Substitutions in an antibody Fv modelled against a bacterial SnoaL-like domain-containing protein

The starting design was an antibody Fv that sat across an acidic stretch of helices and loops on its target, a bacterial SnoaL-like domain-containing protein. All structures and outcomes here came from computer prediction, and none was measured in an assay.

Target: MKASVINQNSANETLIRELYRIAEEQDTQGFVDLFAEDGYFWDVSAGTKYYGQDIGKTVDVYATAFPDMHRELYDLYVLENENTVVVELSLNGTHKGPLELPSGTIPATNKTMQTPCCDVFKIENGKIKSFHCYTAATILLGQLGIF

Starting design: VH: QVQLQESGPGLVAPSQSLSITCTVSGFPDNDYTINWVRQPPGKGLEWLGMIRSNGSTRYNSALKSRLSISKDNSKSQVFLKMNSLHTDDTARYYCARRHKNGLEYWGQGTTVTVSS VL: DIVLTQSPASLSASVGETVTITCRASGNVNGKLAWYQQKQGKSPQLLVYYATMLEDGVPSRFSGSGSGTQYSLKINSLQPDDFGSYYCQHNYFPATFGGGTKLEIK

Structure prediction before any mutation:
Amino acid sequence: MKASVINQNSANETLIRELYRIAEEQDTQGFVDLFAEDGYFWDVSAGTKYYGQDIGKTVDVYATAFPDMHRELYDLYVLENENTVVVELSLNGTHKGPLELPSGTIPATNKTMQTPCCDVFKIENGKIKSFHCYTAATILLGQLGIF
Amino acid sequence: QVQLQESGPGLVAPSQSLSITCTVSGFPDNDYTINWVRQPPGKGLEWLGMIRSNGSTRYNSALKSRLSISKDNSKSQVFLKMNSLHTDDTARYYCARRHKNGLEYWGQGTTVTVSS
Amino acid sequence: DIVLTQSPASLSASVGETVTITCRASGNVNGKLAWYQQKQGKSPQLLVYYATMLEDGVPSRFSGSGSGTQYSLKINSLQPDDFGSYYCQHNYFPATFGGGTKLEIK
Repeated sequence: MKASVINQNSANETLIRELYRIAEEQDTQGFVDLFAEDGYFWDVSAGTKYYGQDIGKTVDVYATAFPDMHRELYDLYVLENENTVVVELSLNGTHKGPLELPSGTIPATNKTMQTPCCDVFKIENGKIKSFHCYTAATILLGQLGIF
Repeated sequence: QVQLQESGPGLVAPSQSLSITCTVSGFPDNDYTINWVRQPPGKGLEWLGMIRSNGSTRYNSALKSRLSISKDNSKSQVFLKMNSLHTDDTARYYCARRHKNGLEYWGQGTTVTVSS
Repeated sequence: DIVLTQSPASLSASVGETVTITCRASGNVNGKLAWYQQKQGKSPQLLVYYATMLEDGVPSRFSGSGSGTQYSLKINSLQPDDFGSYYCQHNYFPATFGGGTKLEIK
């Protein structure tokens, strides 16, 4: 019998929950610091990868557009044998600043977003090696009235 | 309900060390970032440093060599230590919790007087 | 380090007036700027985070604005309870506070 099961959160789950907490605080350098030196963030919907200090732009772009941004986590799946965490969430906020996309900049619309997202993390040596962010961009753009 | 309470030594002699404890309650876990801020009498606010929930720290550049911030999660306590005190270190010392890019919850502060 | 310069350092105004306090940063803080009110003998209270977002419970007569290196706090229709000191703060680490603005009743 195991001595205790009250510490159910894996180190990988703890790391990923810390990442979302730091993002919630808009703590850009704290967010970057959770990545491995050669780690990256892939904005899959935009087709852009960010390395090193540039990873911080992924926090700053959304904080600028949605200063009240909140990430609501629905489910968190820990694949221990794969060093992988998968998170289903929504991105929520009021569009009060410019949103810079690869296709152009969307001026503030004052509309709200509640956009589904799936995040896939690979972890190595207690650091994020890769973060693949699958944002439902069609829903986001529809909520902002672009189409 | 979130509460922060500072406790410190009150009076300390120059060249000695200062230790202040911030006791945090009303959070469901130790998932918080704590900042330390001081205010000398009749003067403005001065940021001292911070500790994240994962224990990483940042410090005021001018005071970095004299500062140390640590935590004890089992007691929900955060500690500020400052070495080599001067009379200019006389101030009211606050702990505060970060929310977004602001300090949302503040303790009432504790006054430390550095005097012979 | 980024230095914040608040102006004015002090300001006298009457109930019902509108006042503006400014905060200039020595470098771009990307909207990571907060405003605080401090009444005498009390702890600071957060008014605005991320330059423009009012903290819960803050009256709508307060508003924050600005970007880059230039930021402002506006108080419309001053009330007796609004007199005190105001501070800006950035948290582009290491964080710093502005020098403060004392708002006094005329």

Numbering is sequential along each chain; binder residues carry VH or VL, and unprefixed residues belong to the target. VH Asp31, VH Thr33, VH Ser53 and VH Asn54 lay along the target helix bearing Glu18, Arg21 and Glu25. VH Arg52 formed a salt bridge with Asp27 in the adjoining loop. From CDR-H3, VH Arg98 hydrogen-bonded to the Glu25 backbone and VH Lys100 paired with Glu24. VL Lys32 paired with Asp60, while VL Tyr50 and VL Met53 covered a patch formed by Ala63, Thr64, Pro67 and Asp68. Each mutant was made from, and compared with, the best design so far, called the parent sequence.

Mutant 1. For VH Ser53 to Thr, the model expected binding to hold. This CDR-H2 serine had hydrogen-bonded to Glu18 and Arg21, whereas threonine only packed against Arg21. Those hydrogen bonds apparently mattered little, or the packing made up for them. The parent sequence was unchanged.

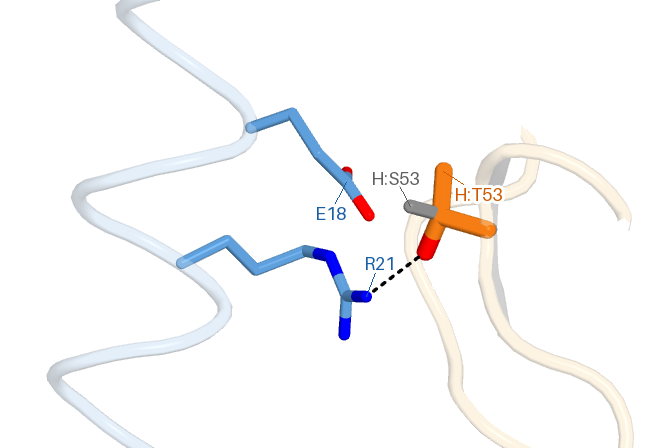
VH Ser53 to Thr beside target Glu18 and Arg21, with the old side chain gray, the new one orange and target residues blue. The close-ups each come from a single predicted structure, whose polar contacts are dashed; only those that persist from model to model count as bonds in the text.

Mutant 2. What VL Phe93 to Glu produced was tighter predicted binding. The CDR-L3 phenylalanine had only grazed Asp27, and glutamate put a negative charge near that same aspartate. Like charges ordinarily repel, so the contacts did not explain the gain. This mutant became the parent sequence.

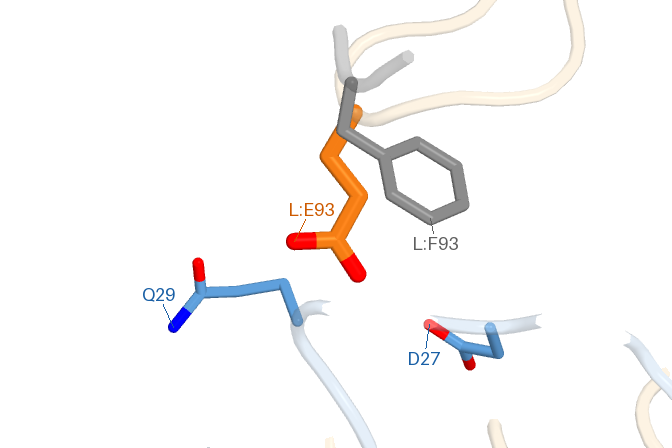
VL Phe93 to Glu with target Asp27 and Gln29.

Mutant 3. Adding VH Arg52 to Tyr was predicted to make binding far weaker. The CDR-H2 arginine had formed a salt bridge with Asp27, which neutral tyrosine cannot do, and the model no longer placed the Fv reliably on the target. With nothing else changed, this suggested that the charge pair was an anchor, although the ring may also have fitted poorly. The substitution was dropped.

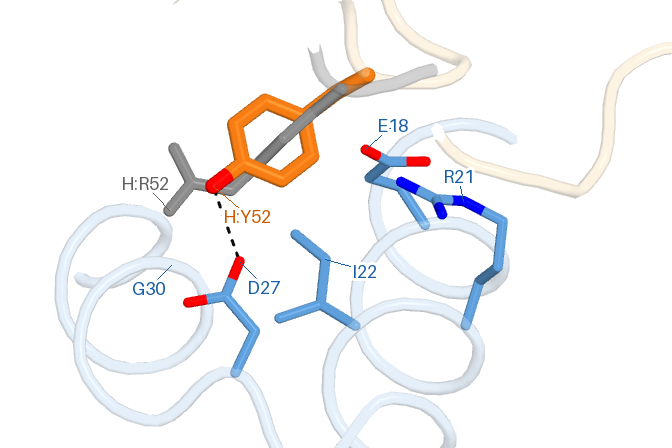
VH Arg52 to Tyr among target Glu18, Arg21, Ile22, Asp27 and Gly30.

Mutant 4. When VL Tyr50 to Leu and VL Glu93 to Arg went in together, predicted affinity fell sharply. In CDR-L2, leucine kept the tyrosine's packing on Ala63 and Pro67 but lost both the packing and the hydrogen bond at Thr64. VL Met53 also came away from Asp68. VL Arg93 hydrogen-bonded to Gln29 and packed against it, without pairing with Asp27. Poorer coverage of the Thr64 patch was a plausible cause, but the two effects could not be separated. Neither substitution was kept.

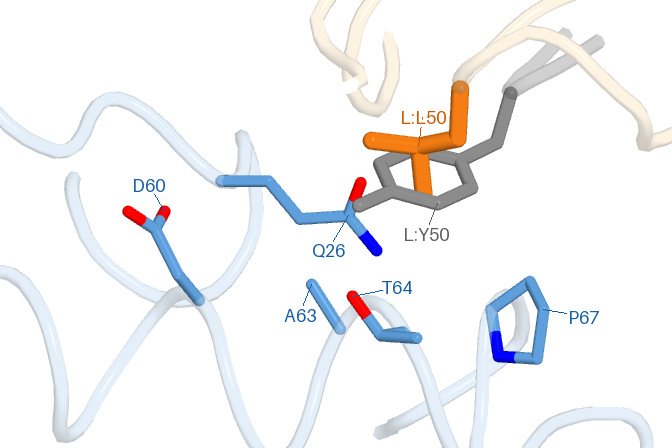
VL Tyr50 to Leu with target Gln26, Asp60, Ala63, Thr64 and Pro67.

Mutant 5. For VH Arg52 to Tyr, VH Ser53 to Gly, VH Lys100 to Pro and VH Asn101 to Thr, the model expected binding to fall steeply. No trustworthy binding arrangement emerged, so new contacts could not be read. The substitutions removed the side chains that had paired with Asp27 and Glu24, along with the serine's hydrogen bond to Glu18; VH Asn101 had only brushed Glu25 and Gln26. Since VH Tyr52 alone had been enough to unsettle the complex, little could be inferred about the others. The parent sequence stood.

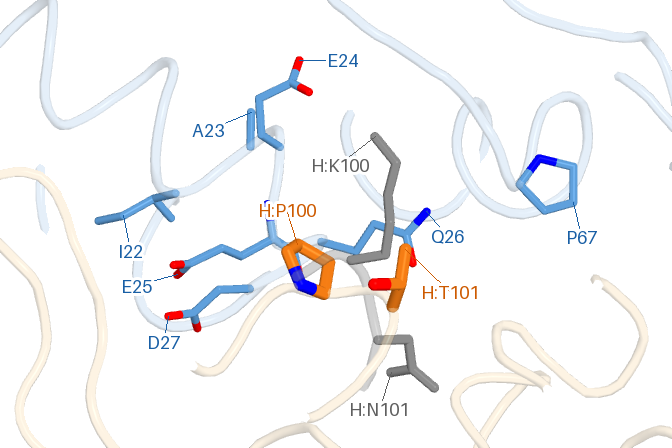
VH Lys100 to Pro and VH Asn101 to Thr, overlaid on the parent sequence's pose, near target Glu24, Glu25, Gln26 and Pro67.

Mutant 6. Combining VH Arg58 to His, VH Lys100 to Gly, VL Tyr49 to Phe and VL Tyr50 to Lys produced much weaker predicted binding. VH Arg58 had paired with Asp33 in the parent sequence, and histidine made no stable contact. Glycine gave up the lysine's salt bridge to Glu24, its packing on Gln26 and Asp68, and its hydrogen bond to the Met69 backbone. VL Lys50 lay against Gln26 and Pro67 but left Ala63 and Thr64, and VL Phe49 lost a faint contact with Pro67 and Asp68. Losing salt bridges to an acidic surface probably contributed, though no single cause was isolated. None was carried forward.

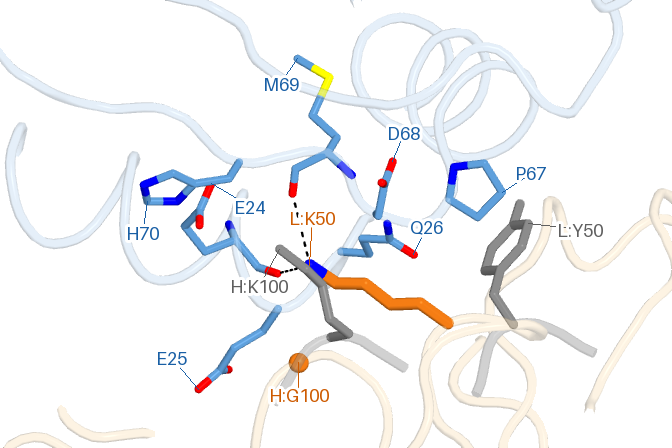
VL Tyr50 to Lys and VH Lys100 to Gly with target Glu24, Gln26, Pro67, Asp68 and Met69.

Mutant 7. Adding VH Asn30 to Thr was expected to leave binding about the same. Neither side chain at this CDR-H1 position touched the target consistently, which fitted the outcome. The backbone of VH Thr33 gained a hydrogen bond to Glu25, to no evident benefit. The parent sequence was retained.

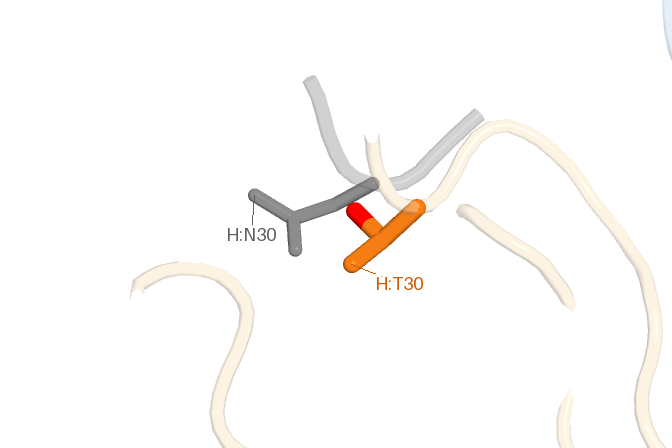
VH Asn30 to Thr, with no target residue near enough to draw.

Mutant 8. When VH Ile34 to Met and VL Asn91 to Ser were put in, predicted affinity rose. Neither position, in CDR-H1 and CDR-L3 respectively, held a contact with the target before or after. The VH Thr33 backbone bond to Glu25 appeared again, but it had brought no gain in mutant 7. An indirect effect on loop shape was possible, though the contacts left the result unexplained. Both substitutions entered the parent sequence.

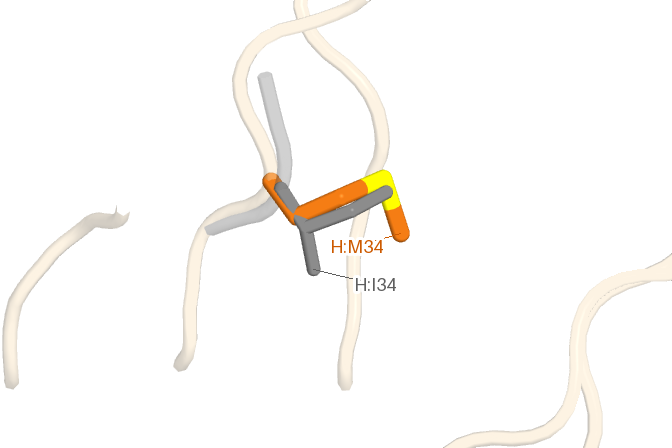
VH Ile34 to Met, with no target residue within drawing range.

Mutant 9. For VL Met53 to Tyr, the model expected binding to fall. The CDR-L2 methionine had rested on Pro67 and Asp68. Tyrosine kept Pro67 but traded Asp68 for Lys96, and VL Tyr50 lost packing it had made on Gln26. A rigid ring seemed to suit this target loop less well than a flexible chain. Methionine stayed.

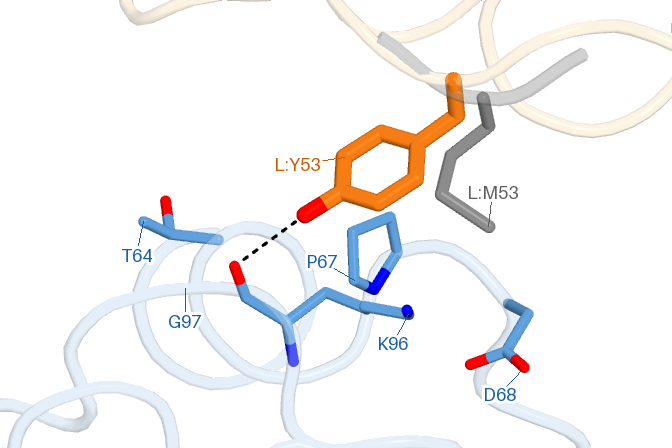
VL Met53 to Tyr beside target Pro67, Asp68 and Lys96.

Mutant 10. Together, VH Pro28 to Ser, VH Asp29 to Leu, VH Ser53 to Gly and VL Asn30 to Lys produced tighter predicted binding. In CDR-L1, the asparagine had just skimmed Asp60 and Thr64, whereas lysine formed a salt bridge with Asp60. Glycine gave up the serine's hydrogen bonds to Glu18 and Arg21, and VH Arg98 stopped packing on Asp27. The CDR-H1 positions stayed clear of the target. The new salt bridge was the most visible candidate for the gain, but it was not tested alone. All four substitutions joined the parent sequence.

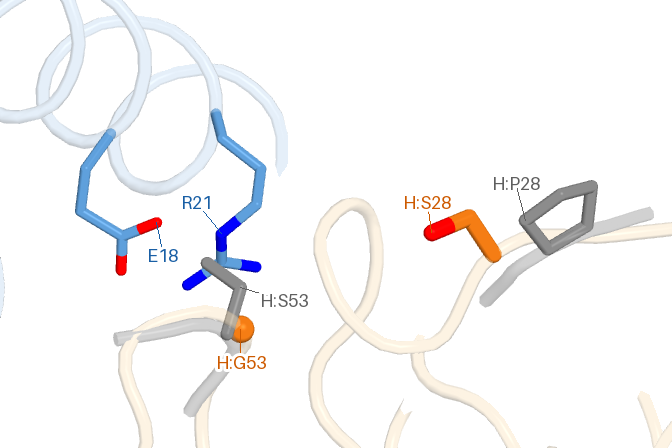
VH Ser53 to Gly and VH Pro28 to Ser, with target Glu18 and Arg21.

Mutant 11. Adding VH Tyr32 to Leu, VH Thr33 to Ile, VH Asn101 to Leu and VL Lys30 to Asn was predicted to make binding far weaker. VH Ile33 packed on Asp27 in place of the threonine's hydrogen bonds to Arg21 and Glu25. VH Leu32 packed on Glu25, and VH Leu101 exchanged a backbone hydrogen bond to Gln26 for packing. The VL Lys30 bridge to Asp60 disappeared, and contacts shifted around CDR-H2 and CDR-H3. Nonpolar groups were probably poor replacements on so charged a surface, though the lost lysine could also have mattered. The mutant was set aside.

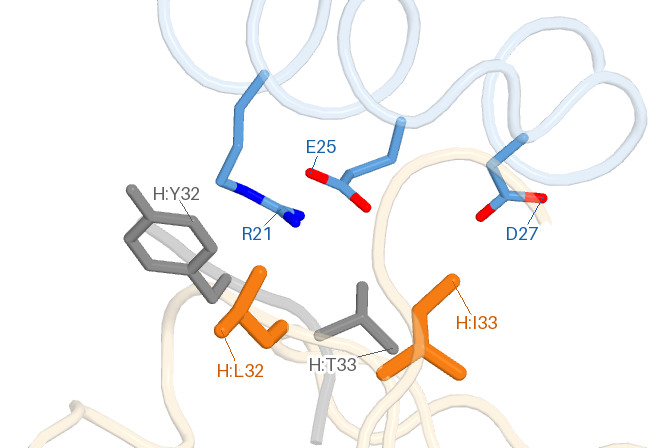
VH Thr33 to Ile and VH Tyr32 to Leu with target Arg21, Glu25 and Asp27.

Mutant 12. When VH Arg52 to Leu and VL Tyr92 to Arg went in, predicted affinity fell a long way. VH Arg52 had packed on Ile22 as well as pairing with Asp27, and leucine scarcely reached either. VH Arg58 took up a salt bridge to Asp27 without rescuing the design. VL Arg92 lost the tyrosine's slight contact with Asp60, and VL Glu93 lost packing it had made on Gln29. The result agreed with mutant 3 in pointing to VH Arg52, although the second substitution may have contributed. Both were dropped.

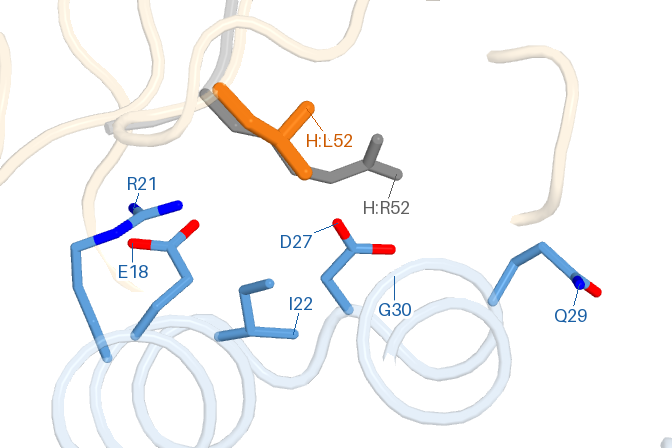
VH Arg52 to Leu among target Glu18, Arg21, Ile22 and Asp27.

Mutant 13. For VL Tyr49 to Ser, the model expected binding to fall. This framework tyrosine had only brushed Pro67 and Asp68, and serine made no lasting contact. VL Tyr50 gained a hydrogen bond to the Thr64 backbone, but VH Arg52 left Ile22 and VH Asn54 lost a backbone hydrogen bond to Glu18. Such distant changes suggested that the ring helped set how the Fv sat. Tyrosine was kept.

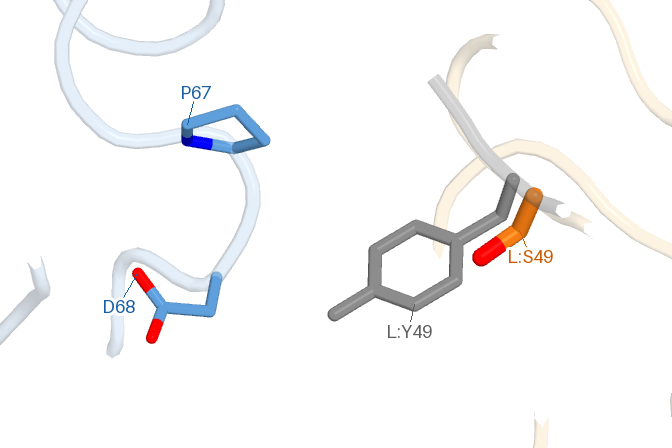
VL Tyr49 to Ser near target Pro67 and Asp68.

Mutant 14. What VH Asp31 to Leu and VH Gly53 to Thr produced was weaker predicted binding. VH Asp31 by now only grazed Arg21 and Glu25, as did leucine. Threonine gained a hydrogen bond to Glu18, while VH Arg52 moved its packing from Ile22 to Asp27 and Gly30. That shift, or the loss of an acid near Arg21, may have been responsible; threonine had been tolerated in the different background of mutant 1. The parent sequence stood.

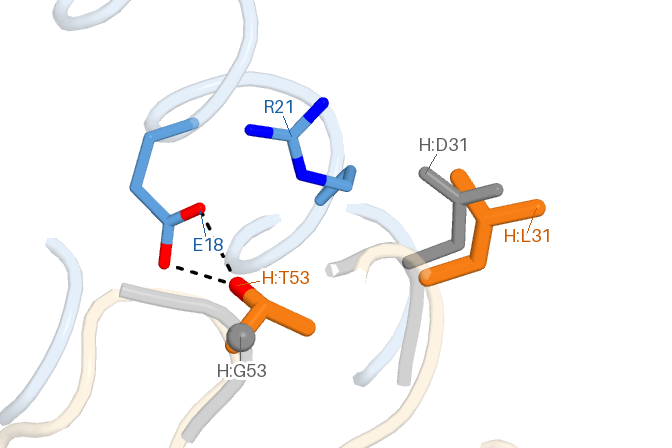
VH Gly53 to Thr and VH Asp31 to Leu with target Glu18 and Arg21.

Mutant 15. Adding VL Met53 to Arg was expected to make binding weaker. Arginine kept the packing on Pro67 and Asp68 and added a salt bridge to Asp68, and VH Arg98 regained packing on Asp27. However, VL Lys30 lost its bridge to Asp60 and VH Asn54 its backbone bond to Glu18. As with tyrosine here, the larger side chain seemed to disturb contacts elsewhere. The substitution was not kept.

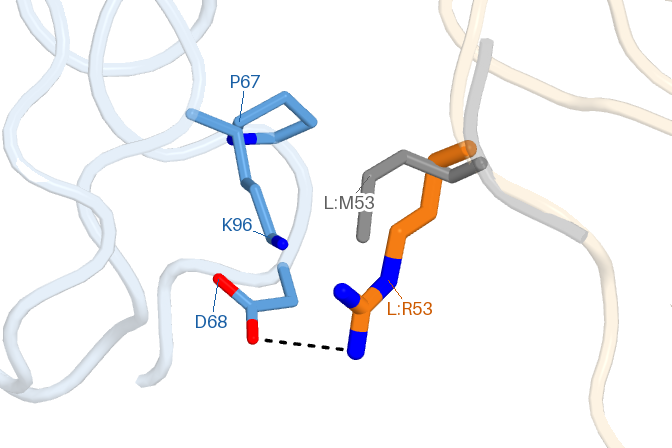
VL Met53 to Arg beside target Pro67, Asp68 and Lys96.

Mutant 16. When VH Arg98 to Lys and VL Glu93 to Gln were put in, predicted affinity fell. Lysine still packed on Glu25 but lost the arginine's hydrogen bond to its backbone. Glutamine replaced the like-charge approach to Asp27 with a hydrogen bond, but no longer packed on Gln29, and VH Arg58 lost its bridge to Asp33. Positive charge alone may have been insufficient at VH 98, though either substitution could have caused the decline. Neither was kept.

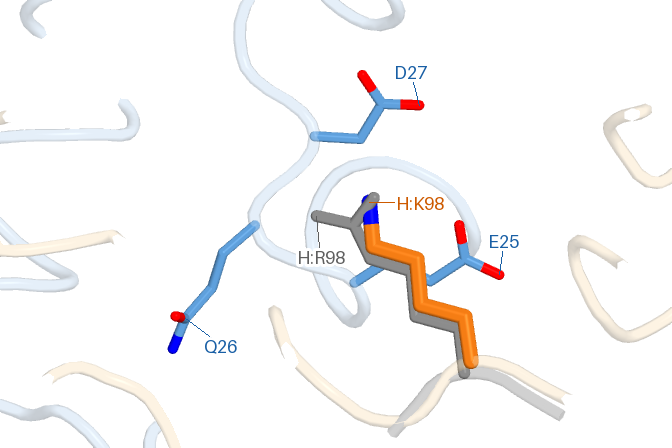
VH Arg98 to Lys with target Glu25, Gln26 and Asp27.

The best design overall was mutant 10, predicted to bind far better than the start and modelled with a confident interface. It carried VH Pro28 to Ser, VH Asp29 to Leu, VH Ile34 to Met, VH Ser53 to Gly, VL Asn30 to Lys, VL Asn91 to Ser and VL Phe93 to Glu.

Final design: VH: QVQLQESGPGLVAPSQSLSITCTVSGFSLNDYTMNWVRQPPGKGLEWLGMIRGNGSTRYNSALKSRLSISKDNSKSQVFLKMNSLHTDDTARYYCARRHKNGLEYWGQGTTVTVSS VL: DIVLTQSPASLSASVGETVTITCRASGNVKGKLAWYQQKQGKSPQLLVYYATMLEDGVPSRFSGSGSGTQYSLKINSLQPDDFGSYYCQHSYEPATFGGGTKLEIK

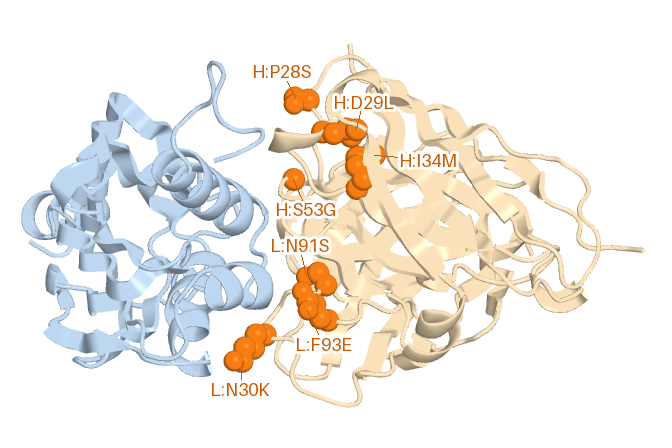
The whole final complex, with the target pale blue, the binder pale orange and side chains that differ from the start as orange spheres.

Against this target, the predictions favored long, basic side chains meeting particular acids: VH Arg52 at Asp27, VH Arg58 at Asp33, VH Lys100 at Glu24, and VL Lys30 and VL Lys32 at Asp60. Of these, only VH Arg52 was tested alone. The best design also kept hydrogen bonds from VH Thr33 to Arg21 and Glu25, and from VH Arg98 to the Glu25 backbone. Around Thr64 and Pro67, the model preferred VL Tyr50 for both packing and hydrogen bonding, flexible methionine at VL 53, and the ring of VL Tyr49. VH 53 accepted small residues, and glutamate was favored at VL 93 for reasons the contacts did not reveal. The predictions argued against replacing the charged and polar contacts with nonpolar groups, enlarging VL 53, or assuming that an extra salt bridge would help when it came at the cost of existing ones.